# Side-chain swaps in an antibody Fv designed against YafQ

The target is the bacterial mRNA interferase toxin YafQ.

Target sequence: MRTIEYSTRFKKDYKRESKGQYRKTLDADLEAVLSLLLSDTPLPTKYKDHILIGNWGNYRECHIKPDLLLIYQLPDENTLSLARLGSHSELFS

Starting heavy chain (HC) and light chain (LC), each numbered sequentially: VH: QVQLVQSGAEVKKPGASVKVSCKAFGYTDKLIAIHWVRQAPGQGLEWVGWISMRFPDKRYAQKFQGRVTMTRDTSISTAYMELSRLRSDDTAVYYCARFRMFDESGFNSWGQGTMVTVSS VL: DIQMTQSPSSVSASVGDRVTIACQASQYIDNDVNWYQQRPGKAPQLLIYAASNLQSGVPSRFSGSGSGTDFTLTINSLQPEDFATYYCQQLLNLLATFGGGTKLEIK

Co-folded model of the target and the binder:
Amino acid sequence: MRTIEYSTRFKKDYKRESKGQYRKTLDADLEAVLSLLLSDTPLPTKYKDHILIGNWGNYRECHIKPDLLLIYQLPDENTLSLARLGSHSELFS
Amino acid sequence: QVQLVQSGAEVKKPGASVKVSCKAFGYTDKLIAIHWVRQAPGQGLEWVGWISMRFPDKRYAQKFQGRVTMTRDTSISTAYMELSRLRSDDTAVYYCARFRMFDESGFNSWGQGTMVTVSS
Amino acid sequence: DIQMTQSPSSVSASVGDRVTIACQASQYIDNDVNWYQQRPGKAPQLLIYAASNLQSGVPSRFSGSGSGTDFTLTINSLQPEDFATYYCQQLLNLLATFGGGTKLEIK
């Protein structure tokens, strides 16, 4: 079972999204995906989980919603590191 | 707001265990963590650890590794802290406190405290 | 582990005075510092979060400042209800550490 770490940037992203269009479902959606990641359970296909490349080398991305992305790392066997949360345009523009 | 209500005072002998409960009333659909903080008589605040109320994540202060176990029962919105192999310097008031995970806020709701006295 | 060194350990002051309490982290923690007030026999209560943000319901005579490693709590124009013990706290990655406390006593 992994332990969560998260950045100051992730906290700001969460604050934005908790007031945004997904505010009513955000915590439940995060609970579902984080529970799987913490237990090393493969994410279902609907999350479109994949490795990022380029400047985001060693990071992963999954789709909590079609346009609500979680960027995260698995830096070792005991850690889940949360990097970013947001729409594609918010995170990559 | 969330109100936290703790179990009553406990008197224990050295070597025993104690299990303190912390029931949360209010919004339980949030990603919240329950932190445990203790305070020996006349002393400052000492962090013991935390447990998430929604997903399987928890962490203990290094000082308490191997002696503390934090659990929860989500059906009744209750967190538990069990401390084993008690010694006299474990005598303290034990508080639970609520933190909304990933938020920029601090511990914005505290239980009333549970006095645990360890004496022979 | 991150250590929080709080000073002074006690201060004696009069109603109307201005008091400043300092807290120093053993490493860089950005603004992840909270301040609490604790009255005798009561649970702590949050005053300031994220170094400088006033918690809802807390009087404006309380303010916080600092970033990185050095943080202060300031109480302007002390009131009788402000005589209590104050704690700083870091909360990086859900790992909490409290300062040693500052007891504010009436002169």

All structures and outcomes here are computed predictions, and none has been checked by experiment.

## HC D29L

HC D29L leaves predicted binding unchanged. Neither aspartate nor leucine at this CDR-H1 position makes a lasting contact with the target, which probably explains the indifference. The starting design remains the parent sequence, the best so far and the basis for the next variant.

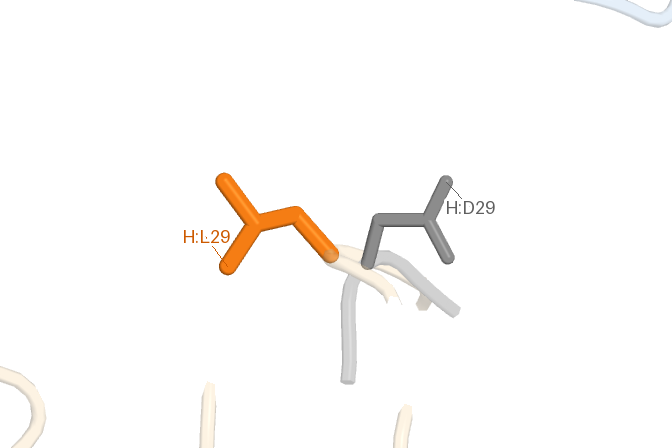
HC D29L, with the old side chain gray and the new one orange; target residues, blue in close-ups, are too distant to be drawn here. The close-ups each come from a single predicted structure, whose polar contacts are dashed; the text goes by what most predictions agree on, which may be fewer bonds.

## HC D57S

With HC D57S, predicted affinity increases. In CDR-H2, both side chains only graze target R2, T3, I4 and L38. Elsewhere, HC W50 settles against target I4 and HC F102 gains a backbone hydrogen bond to target Y6, while LC D30 loses its hydrogen bond to target T8. A small, neutral serine may be easier to accommodate than a carboxylate beside this partly nonpolar patch. The swap joins the parent sequence.

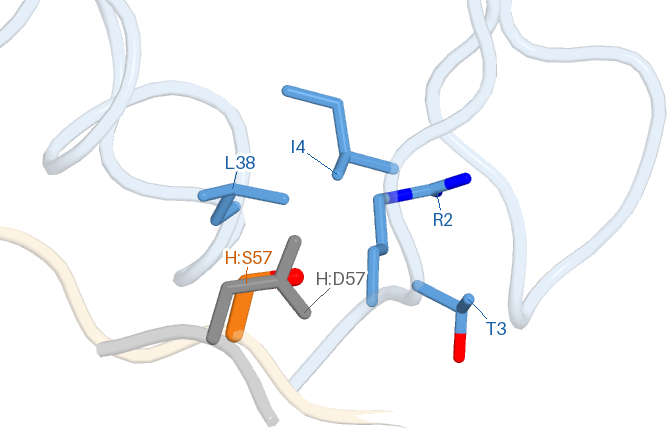
HC D57S beside target R2, T3, I4 and L38.

## HC F102W

HC F102W is predicted to be damaging. This CDR-H3 phenylalanine nestles among target I4, Y6, F10, Y14, L34 and L82, a hydrophobic cluster formed by helices and strands. Tryptophan additionally reaches target K11 and L30, but gives up I4 and the backbone hydrogen bond to Y6. The larger ring may shift the loop out of its preferred position. HC F102 stays.

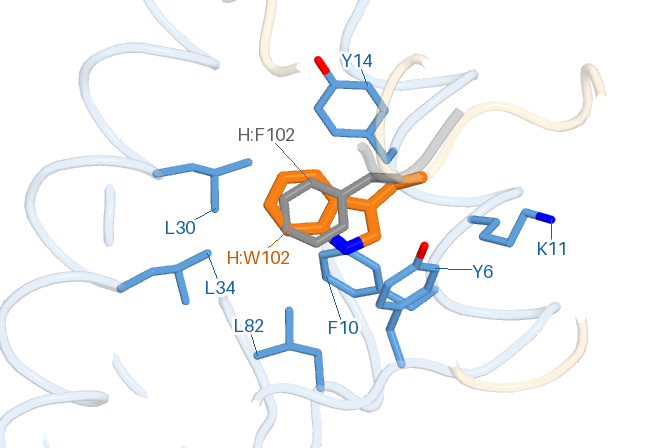
HC F102W among target Y6, F10, K11, Y14, L30, L34 and L82.

## HC F102Y

Predicted affinity decreases sharply with HC F102Y. Tyrosine keeps all of phenylalanine's contacts and adds target L30, while HC K30 and F55 pick up target E31 and S35, respectively. The contacts therefore do not explain the loss. One possibility is that the added hydroxyl is buried without a hydrogen-bond partner to replace water. The swap is dropped.

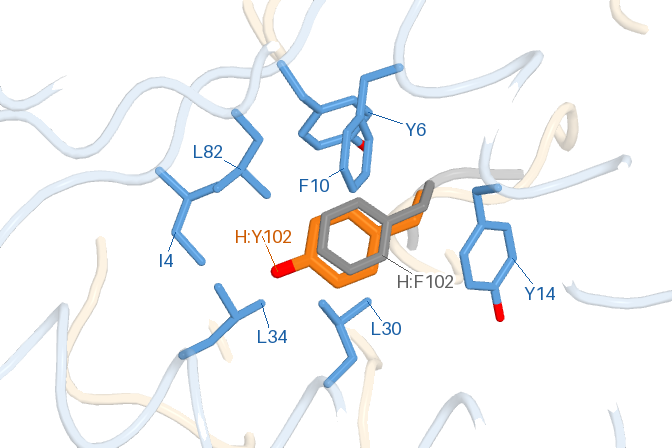
HC F102Y among target I4, Y6, F10, Y14, L30, L34 and L82.

## HC K30R

The HC K30R variant is more likely to bind, by the model. Lysine in CDR-H1 merely brushes target D27, whereas arginine lies along the helix at target D27, A28 and E31 and forms a salt bridge with E31. Its broad guanidinium group may cover this surface better.

Other contacts shift too: HC L31 meets target Y14, the HC K58 backbone hydrogen-bonds to target T3, and HC F55 trades target L34 for S35. The parent sequence now carries HC D57S and K30R.

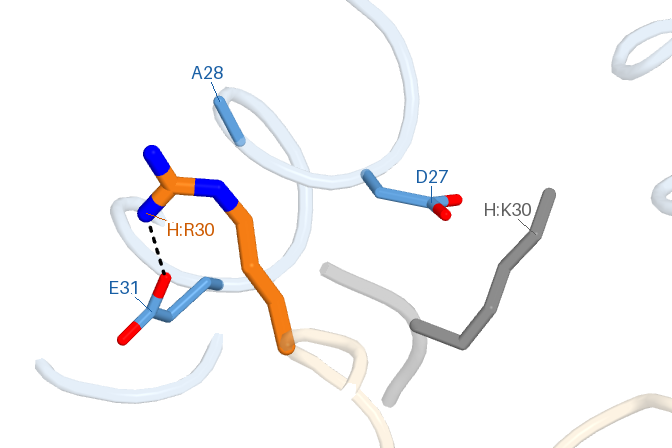
HC K30R near target D27, A28 and E31, with the old binder superimposed on the new pose.

## HC F55L

HC F55L is predicted to be advantageous. In the parent sequence, this CDR-H2 phenylalanine rests on target S35 and L38. Leucine keeps both and also meets E31 and L34 on the same helix, suggesting that a compact, branched side chain fits between the turns better than a flat ring.

HC L31 moves from target Y14 to L30 and E31, and HC S57 takes over contact with target I4 from HC W50 and F102. The swap is carried forward.

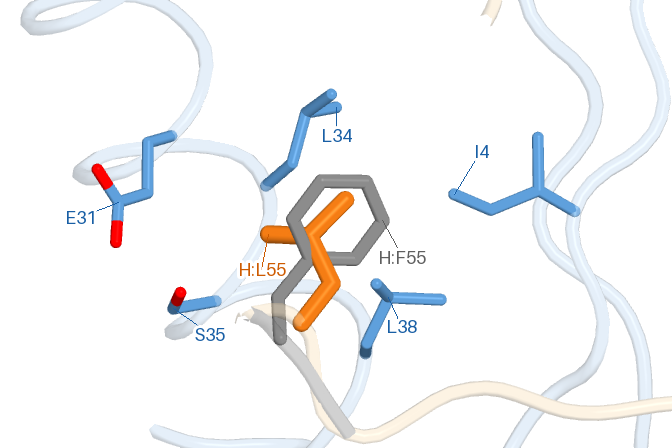
HC F55L with target I4, E31, L34, S35 and L38.

## HC R30Y

HC R30Y is predicted to be tolerated. Tyrosine covers target D27, A28 and E31 as arginine does, but without the salt bridge. Among other adjustments, the HC L31 backbone gains a hydrogen bond to target E31. Since neutral tyrosine matches arginine, and positively charged lysine does less well, surface coverage seems to matter more here than charge. With no gain, the parent sequence keeps arginine.

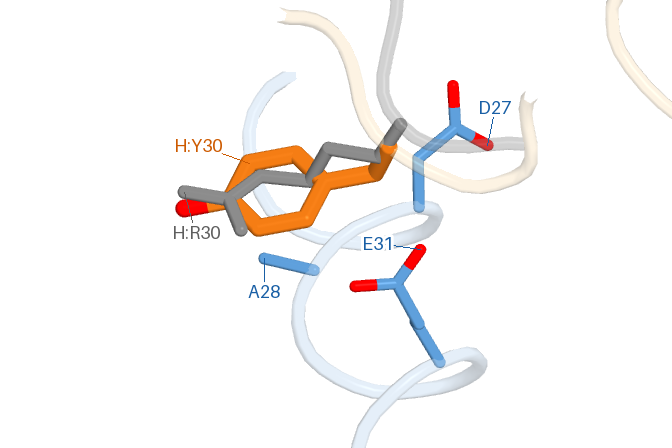
HC R30Y alongside target D27, A28 and E31.

## LC D32S

Predicted binding is essentially unchanged by LC D32S. The salt bridge from this CDR-L1 aspartate to target K11 becomes a hydrogen bond from serine, so a neutral polar partner appears sufficient for that lysine. The swap is not retained.

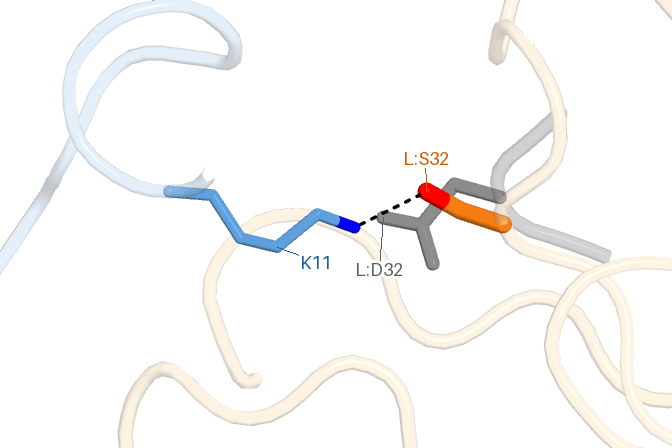
LC D32S next to target K11.

## HC E104D

The predicted effect of HC E104D is neutral. Glutamate in CDR-H3 both leans against target K15 and forms a salt bridge with it. The shorter aspartate preserves only the salt bridge, suggesting that the extra packing contributes little. Glutamate remains.

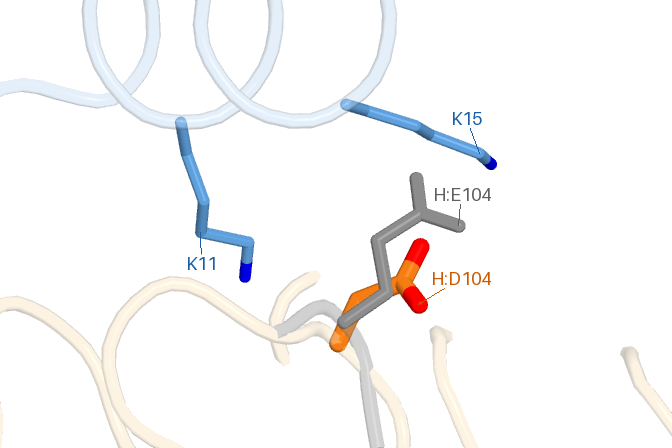
HC E104D with target K11 and K15.

## HC L55K

HC L55K greatly reduces predicted binding. Lysine still touches target E31 and S35 but loses the hydrophobic L34 and L38, and neighboring HC P56 loses target S35 and L38. A charged tip is probably a poor match for these leucines, even with an acidic residue nearby. The parent sequence keeps HC L55.

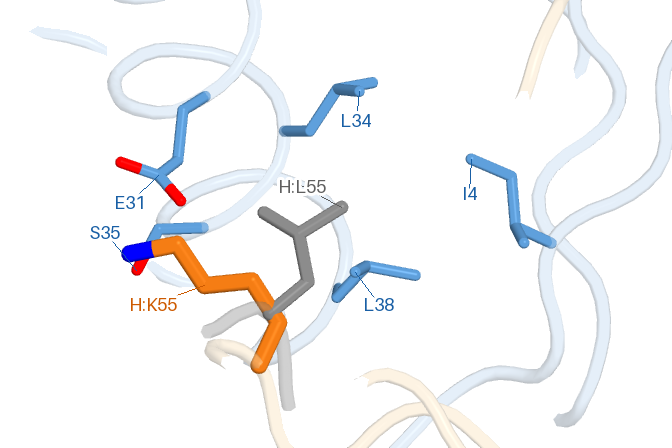
HC L55K with target I4, E31, L34, S35 and L38.

## HC F102D

For HC F102D, the predicted effect is strongly negative. Of phenylalanine's contacts with target Y6, F10, Y14, L34 and L82, aspartate retains only Y14. LC N93 also loses its hydrogen bond to the target Y6 backbone. Aspartate likely leaves the hydrophobic site underfilled while placing a charge where water cannot easily stabilize it. The variant is set aside.

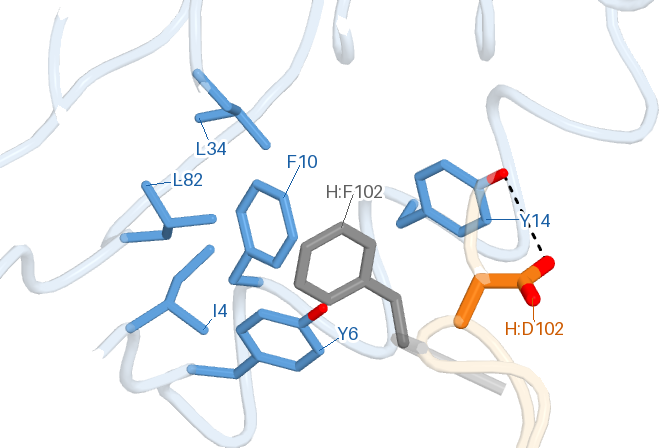
HC F102D among target I4, Y6, F10, Y14, L34 and L82.

## LC D30G

Predicted affinity holds steady with LC D30G. In the parent sequence, this CDR-L1 aspartate forms a salt bridge with target K12, while glycine has no persistent contact. Surface ion pairs often add little because water competes for both partners, and that may apply here. Aspartate stays.

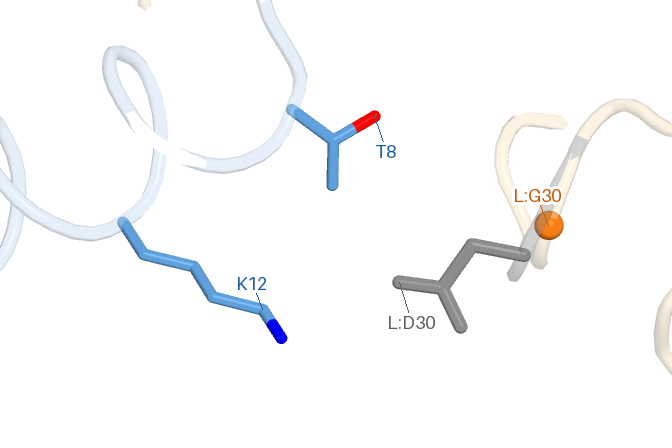
LC D30G near target T8 and K12.

## HC W50V

The HC W50V variant is about as likely to bind as the parent sequence, by the model. The CDR-H2 tryptophan only skims target T3 and I4, and valine makes no stable contact. HC S57 loses its contacts with target R2, I4 and L38, but HC F102 and LC L94 gain target I4, perhaps compensating. The swap is not adopted.

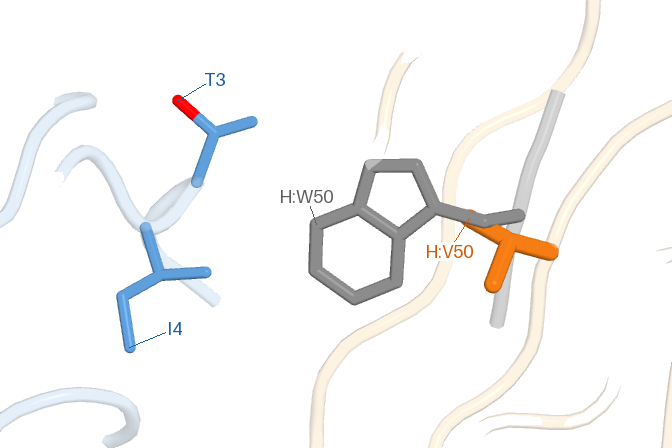
HC W50V near target T3 and I4.

## LC L94I

LC L94I is predicted to be tolerated. Both isomers sit against target Y6 from CDR-L3, so this hydrophobic contact seems insensitive to where the side chain branches. Leucine is kept.

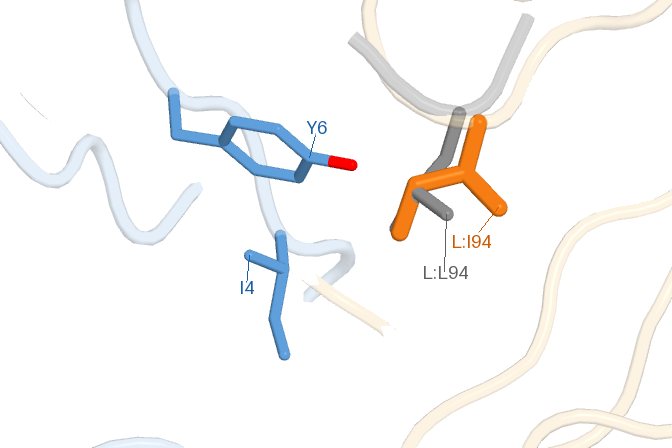
LC L94I beside target I4 and Y6.

## LC L92F

With LC L92F, predicted binding stays about the same. The CDR-L3 leucine lightly touches target T8, and phenylalanine makes only glancing contact with target Y6 and T8. The added bulk apparently finds no snug site, and the parent sequence is unaltered.

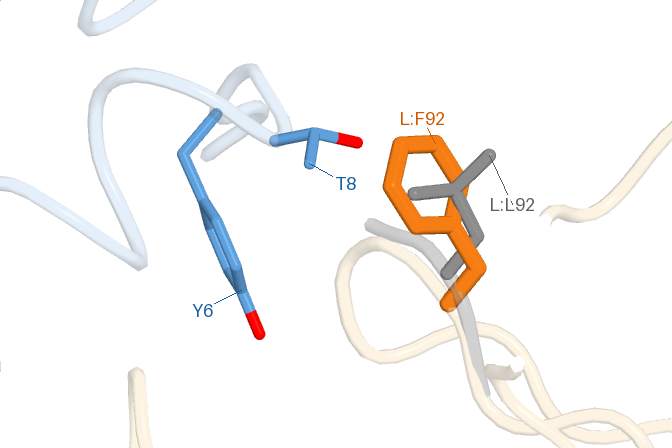
LC L92F near target Y6 and T8.

## HC K30R, F55L and D57S together

The best design overall carries HC K30R, F55L and D57S. Its predicted binding is much improved over the start, and its interface is modelled with confidence.

Final sequence: VH: QVQLVQSGAEVKKPGASVKVSCKAFGYTDRLIAIHWVRQAPGQGLEWVGWISMRLPSKRYAQKFQGRVTMTRDTSISTAYMELSRLRSDDTAVYYCARFRMFDESGFNSWGQGTMVTVSS VL: DIQMTQSPSSVSASVGDRVTIACQASQYIDNDVNWYQQRPGKAPQLLIYAASNLQSGVPSRFSGSGSGTDFTLTINSLQPEDFATYYCQQLLNLLATFGGGTKLEIK

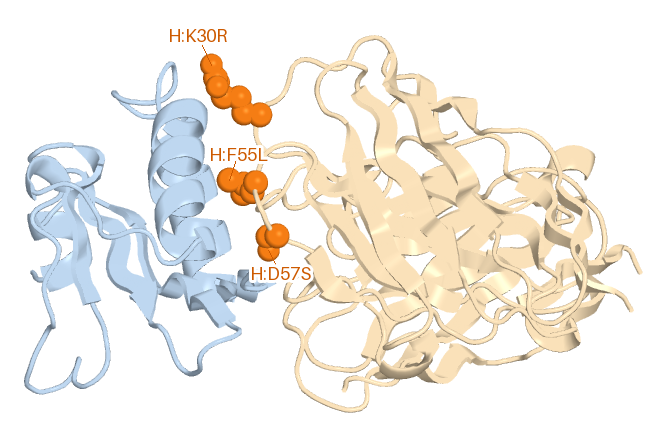
The final complex, with the target pale blue, the binder pale orange and the side chains from HC K30R, F55L and D57S as orange spheres.

## What YafQ wants from a binder

The predictions favor phenylalanine at HC 102, set into the hydrophobic cluster of target Y6, F10, Y14, L34 and L82. Along the target helix, they favor leucine at HC 55 against L34 and L38, and a broad side chain at HC 30, arginine or tyrosine, across D27, A28 and E31. At HC 57 they prefer small, neutral serine to aspartate; in the final design it hydrogen-bonds to the backbone of target R2 and I4.

HC R54, R59 and R100 pair with target E31, E5 and D27, respectively, though no variant tests their importance. HC 29, 50 and 104 and LC 30, 32, 92 and 94 each accept the single swap tried. The changes to avoid, by the model, are a lysine at HC 55 and a larger ring, an added hydroxyl or a negative charge at HC 102.